The target is the bacterial phosphocarrier protein HPr.

Target sequence: MKHEQTFTIINRLGLHARAAAKFVTTASQFNADIHVSRDSRQVNGKSIMGVMMLAAAKGTEIEVTAEGDDAESALQAIGELIANFFGEGQ

Starting nanobody, numbered sequentially along the chain: AVQLQASGGGFVQPGGSLRLSCAASGFTSSSGVMGWFRQAPGKEREFVSYIALVTGSPYYADSVKGRFTISRDNSKNTVYLQMNSLRAEDTATYYCAKRDLLRDGNKYTYENYWGQGTQVTVSS

Predicted structure:
Amino acid sequence: MKHEQTFTIINRLGLHARAAAKFVTTASQFNADIHVSRDSRQVNGKSIMGVMMLAAAKGTEIEVTAEGDDAESALQAIGELIANFFGEGQ
Amino acid sequence: AVQLQASGGGFVQPGGSLRLSCAASGFTSSSGVMGWFRQAPGKEREFVSYIALVTGSPYYADSVKGRFTISRDNSKNTVYLQMNSLRAEDTATYYCAKRDLLRDGNKYTYENYWGQGTQVTVSS
Repeated sequence: MKHEQTFTIINRLGLHARAAAKFVTTASQFNADIHVSRDSRQVNGKSIMGVMMLAAAKGTEIEVTAEGDDAESALQAIGELIANFFGEGQ
Repeated sequence: AVQLQASGGGFVQPGGSLRLSCAASGFTSSSGVMGWFRQAPGKEREFVSYIALVTGSPYYADSVKGRFTISRDNSKNTVYLQMNSLRAEDTATYYCAKRDLLRDGNKYTYENYWGQGTQVTVSS
């Protein structure tokens, strides 16, 4: 099953190295294929170098595509991670 | 109407323990994060702890790691903060907070909610 959702980056530092690592760690818990797009640039959501290359700052929208049996669960976990400021408190 | 009802505050000596509870009602979303901020007199409100409501992942401010434990009971829409080894600097009004993850079509949006505060006083 294929799901796509748009998220706004809301943490102060954006999708920087530590946040990208947490994104990849969270995404890698799922069997679904996960891809992240910004401004039509698409990267592998399970690749820390890929996610870092998006350089998504606070206020940037990213599109996350998940395909697989656990795709909806993957998108929910990613959404909660973003809602939690990638664990940064701000 | 949505509500966050915090309870469990009180007076305690240094080294003591308290357990805060926050019950959520009236919310349509069961996802996002829920937890605690605190504010001491003359200071800005500061983050204490959040727990992710679906994944269960807890997060803590550095000042409380190892002393505070956040947990959830989703069947009761309630989160708990077990506060151990309390210190005078933990004295503050503690506010329950929720950040909803709301789906609007193919986008998620975020909404922030605050409860009433509960006073925690740590003094000899």

Every structure and binding outcome here is predicted by computer, not measured.

## Round 1: G105E

Q: Is predicted binding gained or reduced with G105E?

A: Neither; it is about unchanged. Gly105, in the binder's CDR3 loop, only grazes HPr Gln5, and glutamate does the same, suggesting a peripheral position. A salt bridge appears between binder Arg103 and HPr Glu72 without evident benefit. The starting design stays.

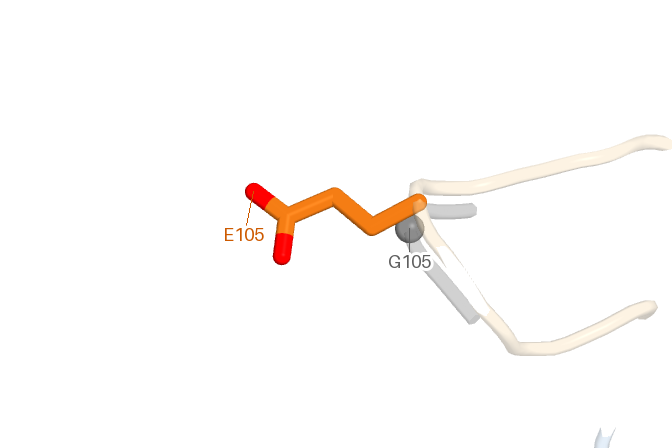
G105E, with the old residue gray and the new orange; target residues, blue in close-ups, are too distant to appear here. The close-ups each come from a single predicted structure, whose polar contacts are dashed; the text counts only contacts that most of the models share.

## Round 2: R99M and L101H

Q: Do R99M and L101H make this nanobody a weaker binder of HPr?

A: Yes, it is predicted to be far weaker, and both changes are dropped. In the binder's CDR3, Arg99 hydrogen-bonds to the backbone of HPr Ala83 and lies against Ala83 and Phe85, while binder Leu101 rests on HPr Gly79. Methionine cannot donate that bond, and histidine is more polar than leucine. Either could matter, but the variant cannot be placed reliably on HPr.

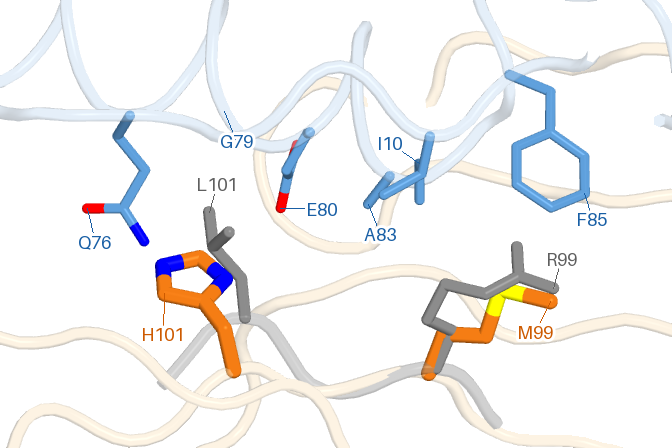
R99M and L101H laid onto the earlier design's pose, near HPr Gly79, Ala83 and Phe85.

## Round 3: Y50D and R99L

Q: True or false: the variant with Y50D and R99L binds about as well as the best design so far?

A: False; its predicted binding is far worse, and it is set aside. Tyr50 in the binder's CDR2 lies against HPr Asn84, and aspartate replaces its ring with a short, charged group. Leucine at binder position 99 cannot supply arginine's hydrogen bond to HPr Ala83. With no dependable model of the complex, this round cannot separate the two effects.

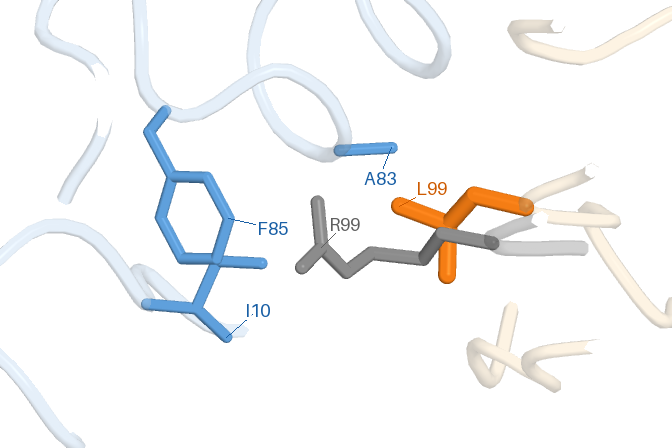
R99L beside HPr Ile10, Ala83 and Phe85.

## Round 4: L101E and Y108F

Q: Should I expect L101E and Y108F to boost binding?

A: No, expect a steep decline; neither is kept. Tyr108 in the binder's CDR3 pairs backbone to backbone with Thr6 on an HPr strand and touches the flanking Gln5 and Phe7. Phenylalanine removes only its hydroxyl, whereas L101E puts a charge where leucine meets the HPr helix at Gly79. The charge seems the likelier problem, though the variant's position on HPr is uncertain.

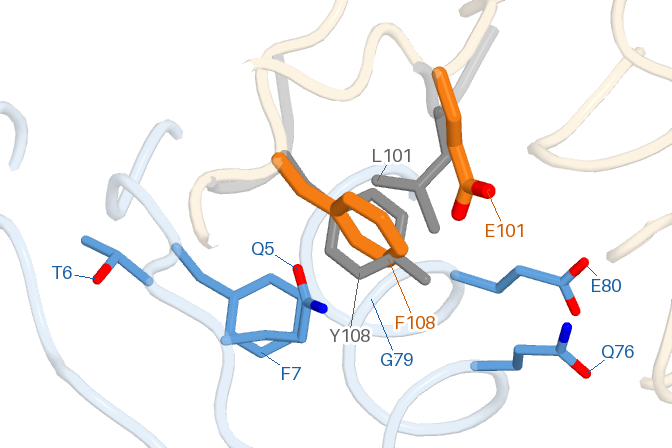
Y108F and L101E with HPr Gln5, Thr6, Phe7, Gly79 and Glu80.

## Round 5: G32A and Y110L

Q: Does the variant with G32A and Y110L represent an improvement in binding?

A: No, it is a large predicted regression and is discarded. Gly32 in the binder's CDR1 hydrogen-bonds through its backbone to HPr Glu80. Tyr110 in CDR3 bonds to the backbone of HPr Thr8 and covers HPr Thr8, Ile10, Ile82 and Ala83. No trustworthy complex emerges, but alanine might crowd the first site, and leucine might cover the second less well than a ring.

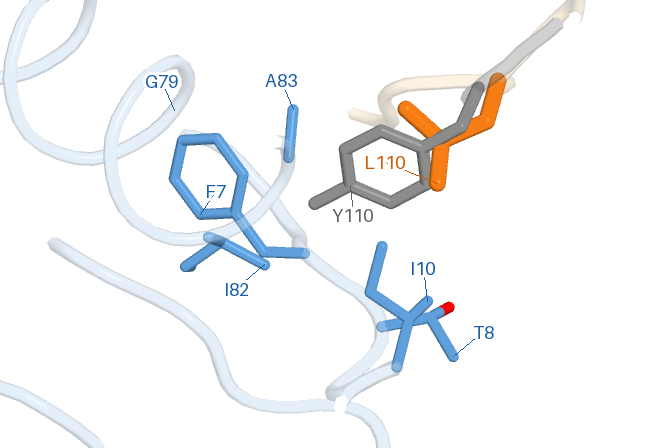
Y110L among HPr Thr8, Ile10, Ile82 and Ala83.

## Round 6: L53I and L101E

Q: Is binding gained or reduced with L53I and L101E?

A: Greatly reduced, by prediction, so neither carries forward. Leu53 in the binder's CDR2 reaches HPr Glu80 through a backbone hydrogen bond, which isoleucine could in principle keep. The new contacts are unresolved, but a second loss involving L101E suggests that a negative charge sits badly near HPr Gly79 and the acidic Glu80.

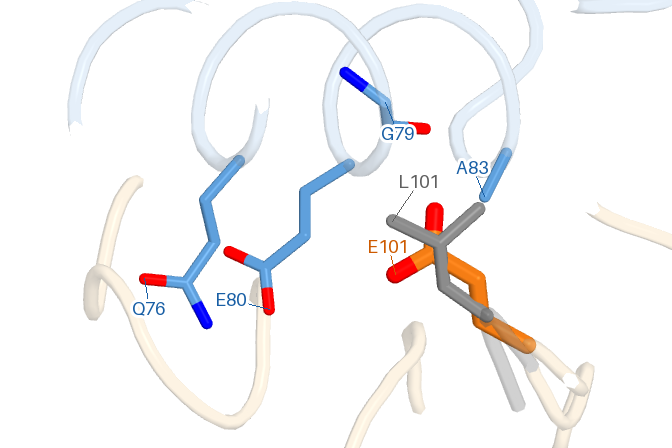
L101E near HPr Gln76, Gly79, Glu80 and Ala83.

## Round 7: A52S and Y110P

Q: Do A52S and Y110P weaken the binder?

A: Yes, predicted binding is much weaker, and the starting design remains. Ala52 in the binder's CDR2 sits against HPr Glu80, and serine adds a hydroxyl there. Proline at binder position 110 removes the ring covering HPr Ile10, Ile82 and Ala83 and constrains the backbone. That looks more disruptive, although no reliable structure is available to confirm it.

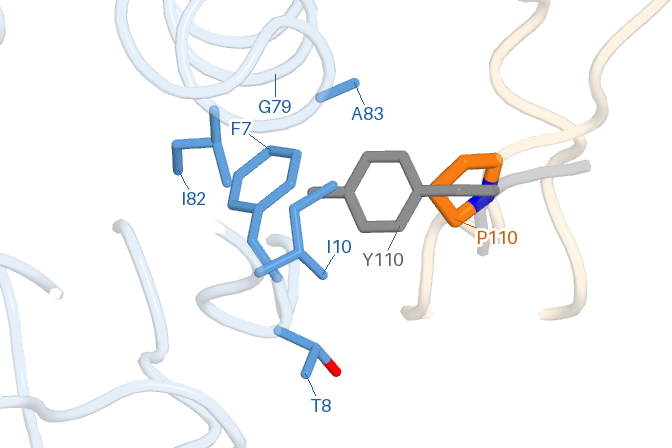
Y110P with HPr Thr8, Ile10, Ile82 and Ala83.

## Round 8: S31Q and Y50D

Q: True or false: S31Q with Y50D leaves binding about the same?

A: False; the variant is predicted to bind better and becomes the best design so far. In the binder's CDR1, Ser31 touches and hydrogen-bonds to HPr Gln76; the longer Gln31 bonds to that residue's backbone and reaches HPr Glu80. Binder Asp50 replaces tyrosine's packing against HPr Asn84 with a hydrogen bond, a natural match for an amide. Binder Leu101 also gains contact with HPr Ala83, while binder Val54 leaves HPr Gln76.

Neither change can claim the gain alone. Still, Asp50 is acceptable here, which points toward R99L as the trouble in round 3.

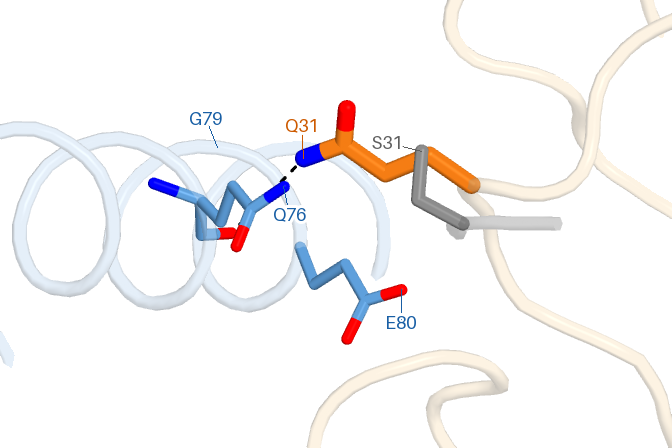
S31Q beside HPr Gln76, Gly79 and Glu80.

## Round 9: Y108V

Q: Should I expect Y108V to boost binding?

A: Yes, a large boost is predicted, and the change is kept. Like tyrosine, binder Val108 touches HPr Gln5 and Phe7 and pairs with the backbone of HPr Thr6, so the contacts do not explain the gain. One inference is that a compact, nonpolar, beta-branched side chain fits this strand pairing more comfortably than a bulky ring.

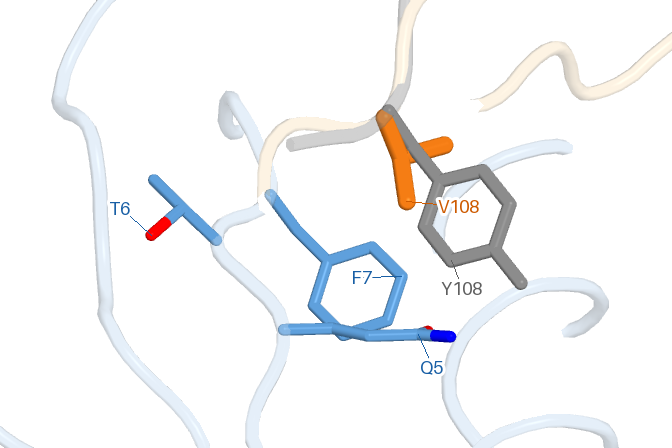
Y108V alongside HPr Gln5, Thr6 and Phe7.

## Round 10: Q31S and V108Y

Q: Do Q31S and V108Y together improve on the best design so far?

A: No, they bring a large predicted regression and are dropped. Binder Ser31 loses glutamine's hold on HPr Gln76 and only brushes Glu80. Binder Leu53 loses its bond to HPr Glu80, and binder Leu101 trades contact with HPr Ala83 for Glu80. Tyr108 keeps the binder's strand contacts, but it undoes round 9, which could account for much of the decline.

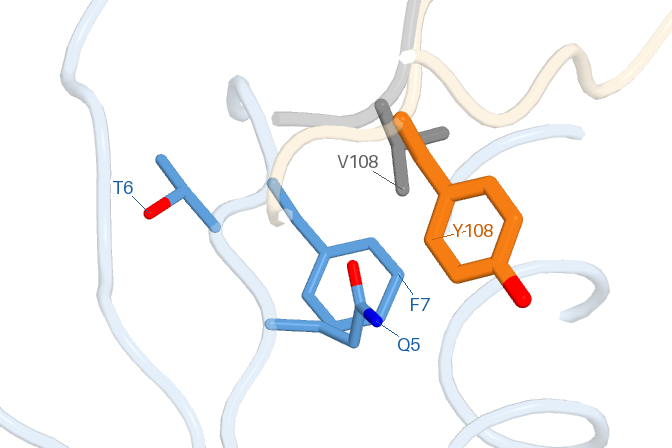
V108Y alongside HPr Gln5, Thr6 and Phe7.

## Round 11: N106Q and V108L

Q: Is binding gained or reduced with N106Q and V108L?

A: Predicted binding is reduced, so neither stays. In the binder's CDR3, Gln106 retains asparagine's backbone pairing with HPr Thr6, and both it and binder Arg103 add hydrogen bonds to HPr Gln5. Binder Leu108 makes the same contacts as valine. The contacts therefore do not explain the loss; leucine's extra bulk may fit less well, but its effect is not isolated.

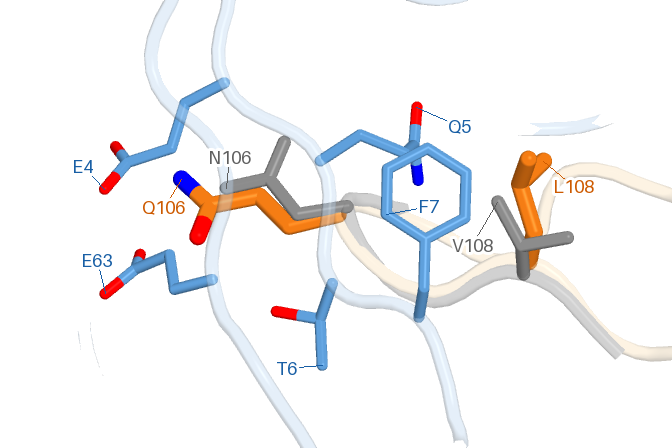
V108L and N106Q with HPr Glu4, Gln5, Thr6 and Phe7.

## Round 12: V108E

Q: Does V108E make the nanobody a weaker binder?

A: Yes, far weaker in the prediction, and valine stays. Binder Glu108 keeps the backbone bond to HPr Thr6 and the contact with HPr Phe7 but loses Gln5. A charged side chain probably suits the aromatic neighbour poorly, and glutamate favors strand geometry less than valine does.

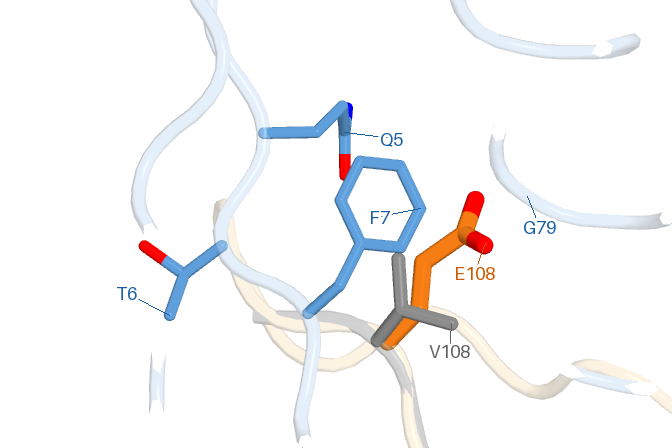
V108E near HPr Gln5, Thr6, Phe7 and Gly79.

## Round 13: D50Y and A52S

Q: True or false: the variant with D50Y and A52S roughly matches the best design so far?

A: False; it is predicted to bind far worse and is discarded. Binder Tyr50 leans on HPr Asn84 without aspartate's hydrogen bond, and binder Phe47 regains contact with HPr Gly89. Binder Ser52 hydrogen-bonds to HPr Glu80, which alanine simply touches. However, binder Gln31 loses its bond to HPr Gln76 and its contact with Glu80, and binder Leu53 loses its bond to that glutamate. The new bond may come at the expense of the surrounding network, though either change could be responsible.

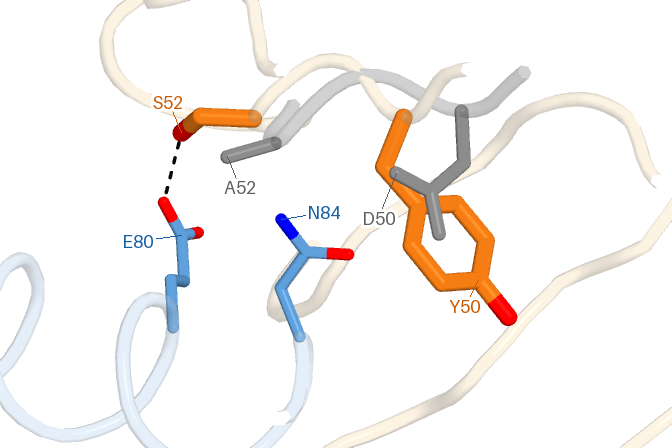
D50Y and A52S with HPr Glu80 and Asn84.

## Round 14: A52N and N106S

Q: Should I expect a boost from A52N and N106S?

A: No, expect a sharp decline; both are dropped. Asparagine may crowd the spot where binder Ala52 meets HPr Glu80. Binder Asn106 pairs with HPr Thr6 through its backbone, which serine could also do. That casts more suspicion on A52N, but the variant has no convincing placement to check.

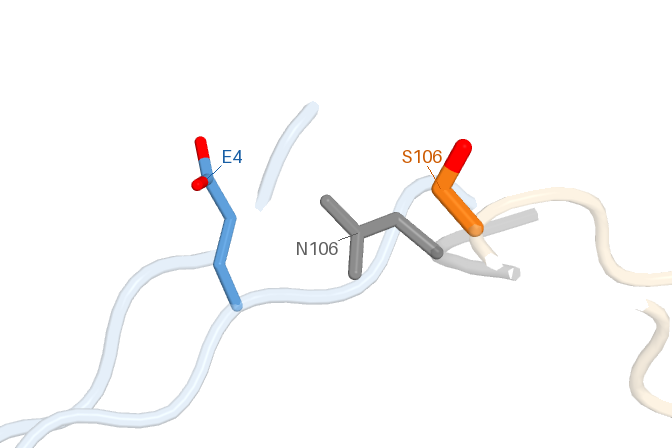
N106S laid onto the earlier design's pose, near HPr Glu4.

## Round 15: V33I and Y110F

Q: Does the variant with V33I and Y110F represent an improvement?

A: Yes, a predicted improvement, and it becomes the best design so far. In the binder's CDR1, Ile33 keeps valine's contacts with HPr Ala83 and Asn84 and extends to Glu80. Binder Phe110 gives up the hydrogen bond and contact with HPr Thr8, stays on Ile10 and Ala83, and regains Ile82, which tyrosine touches in the starting design. Closer nonpolar packing plausibly helps, though the credit cannot be divided. The tyrosine hydroxyl appears dispensable.

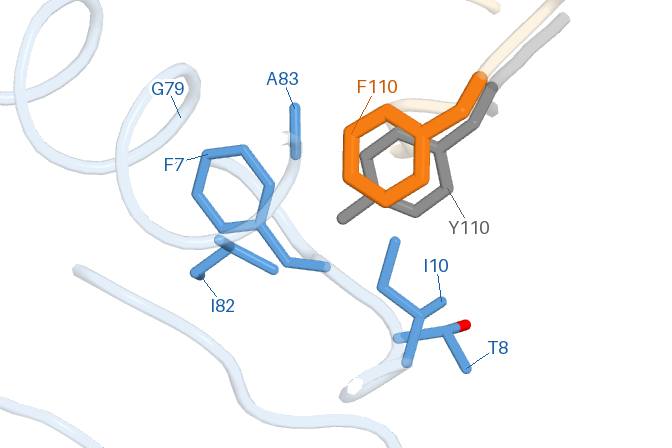
Y110F among HPr Thr8, Ile10, Ile82 and Ala83.

## Round 16: T55S and V108Y

Q: Is binding gained or reduced with T55S and V108Y?

A: It is predicted to fall greatly, and neither is kept. In the binder's CDR2, Ser55 still touches HPr Ala77 and bonds through its backbone to HPr Glu80, but threonine's side-chain bond to Glu80 is gone. Binder Tyr108 retains only HPr Phe7, losing Gln5 and the Thr6 pairing. Binder Phe110 leaves HPr Ile82, while binder Val54 regains HPr Gln76. Given round 9, tyrosine probably explains much of the loss.

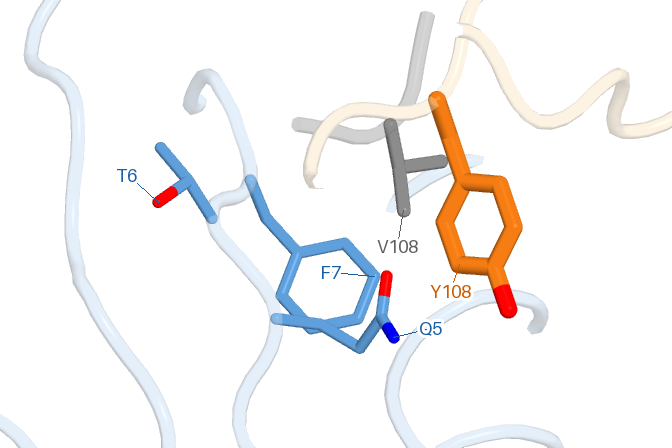
V108Y beside HPr Gln5, Thr6 and Phe7.

## Round 17: T55H and R99L

Q: Do T55H and R99L make this a weaker binder?

A: Yes, much weaker by prediction, and both are dropped. Histidine may be too large for the place where binder Thr55 meets HPr Ala77 and Glu80, and leucine cannot reproduce binder Arg99's bond to HPr Ala83. Like the other variants lacking that arginine, this one cannot be positioned with confidence.

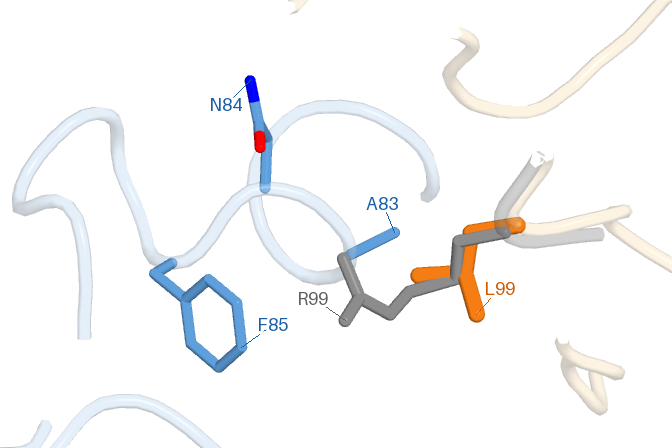
R99L laid onto the earlier design's pose, near HPr Ala83, Asn84 and Phe85.

## The resulting design

The overall best design comes from round 15 and carries S31Q, V33I, Y50D, Y108V and Y110F. It is predicted to bind far better than the start, with a confidently modelled interface.

Final sequence: AVQLQASGGGFVQPGGSLRLSCAASGFTSSQGIMGWFRQAPGKEREFVSDIALVTGSPYYADSVKGRFTISRDNSKNTVYLQMNSLRAEDTATYYCAKRDLLRDGNKVTFENYWGQGTQVTVSS

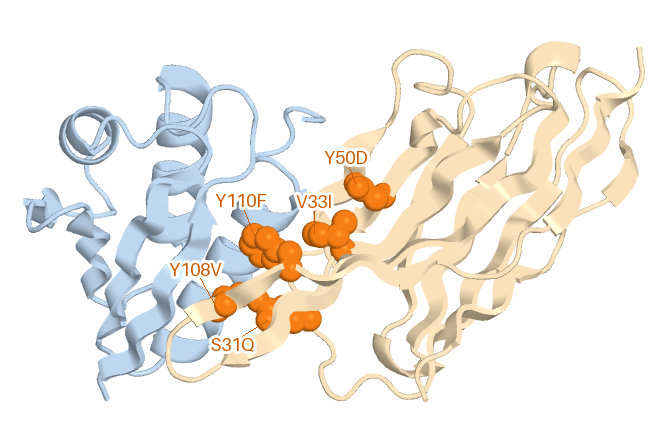
The whole final complex, with HPr pale blue, the binder pale orange and side chains that differ from the start as orange spheres.

## What HPr wants from a binder

Along the HPr strand from Gln5 to Phe7, the predictions favor backbone pairing through binder positions 106 and 108, with a compact, nonpolar valine at 108. This is the clearest lesson, since single changes show valine far ahead of both tyrosine and glutamate.

The other preferences rest on paired changes and are less certain. Around HPr Glu80, the predictions favor a network of binder backbone hydrogen bonds, with small Gly32 and Ala52, a hydrogen-bonding Thr55, and Gln31 and Ile33 packed alongside. They also favor binder Asp50 bonding to HPr Asn84, binder Arg99 bonding to the backbone of HPr Ala83, nonpolar binder Leu101 over HPr Gly79, and an aromatic ring at binder position 110 against HPr Ile10, Ile82 and Ala83.

They argue against replacing the binder's Arg99, putting polar or charged groups at 101, adding bulk or negative charge at 108, enlarging 52, or removing the ring at 110.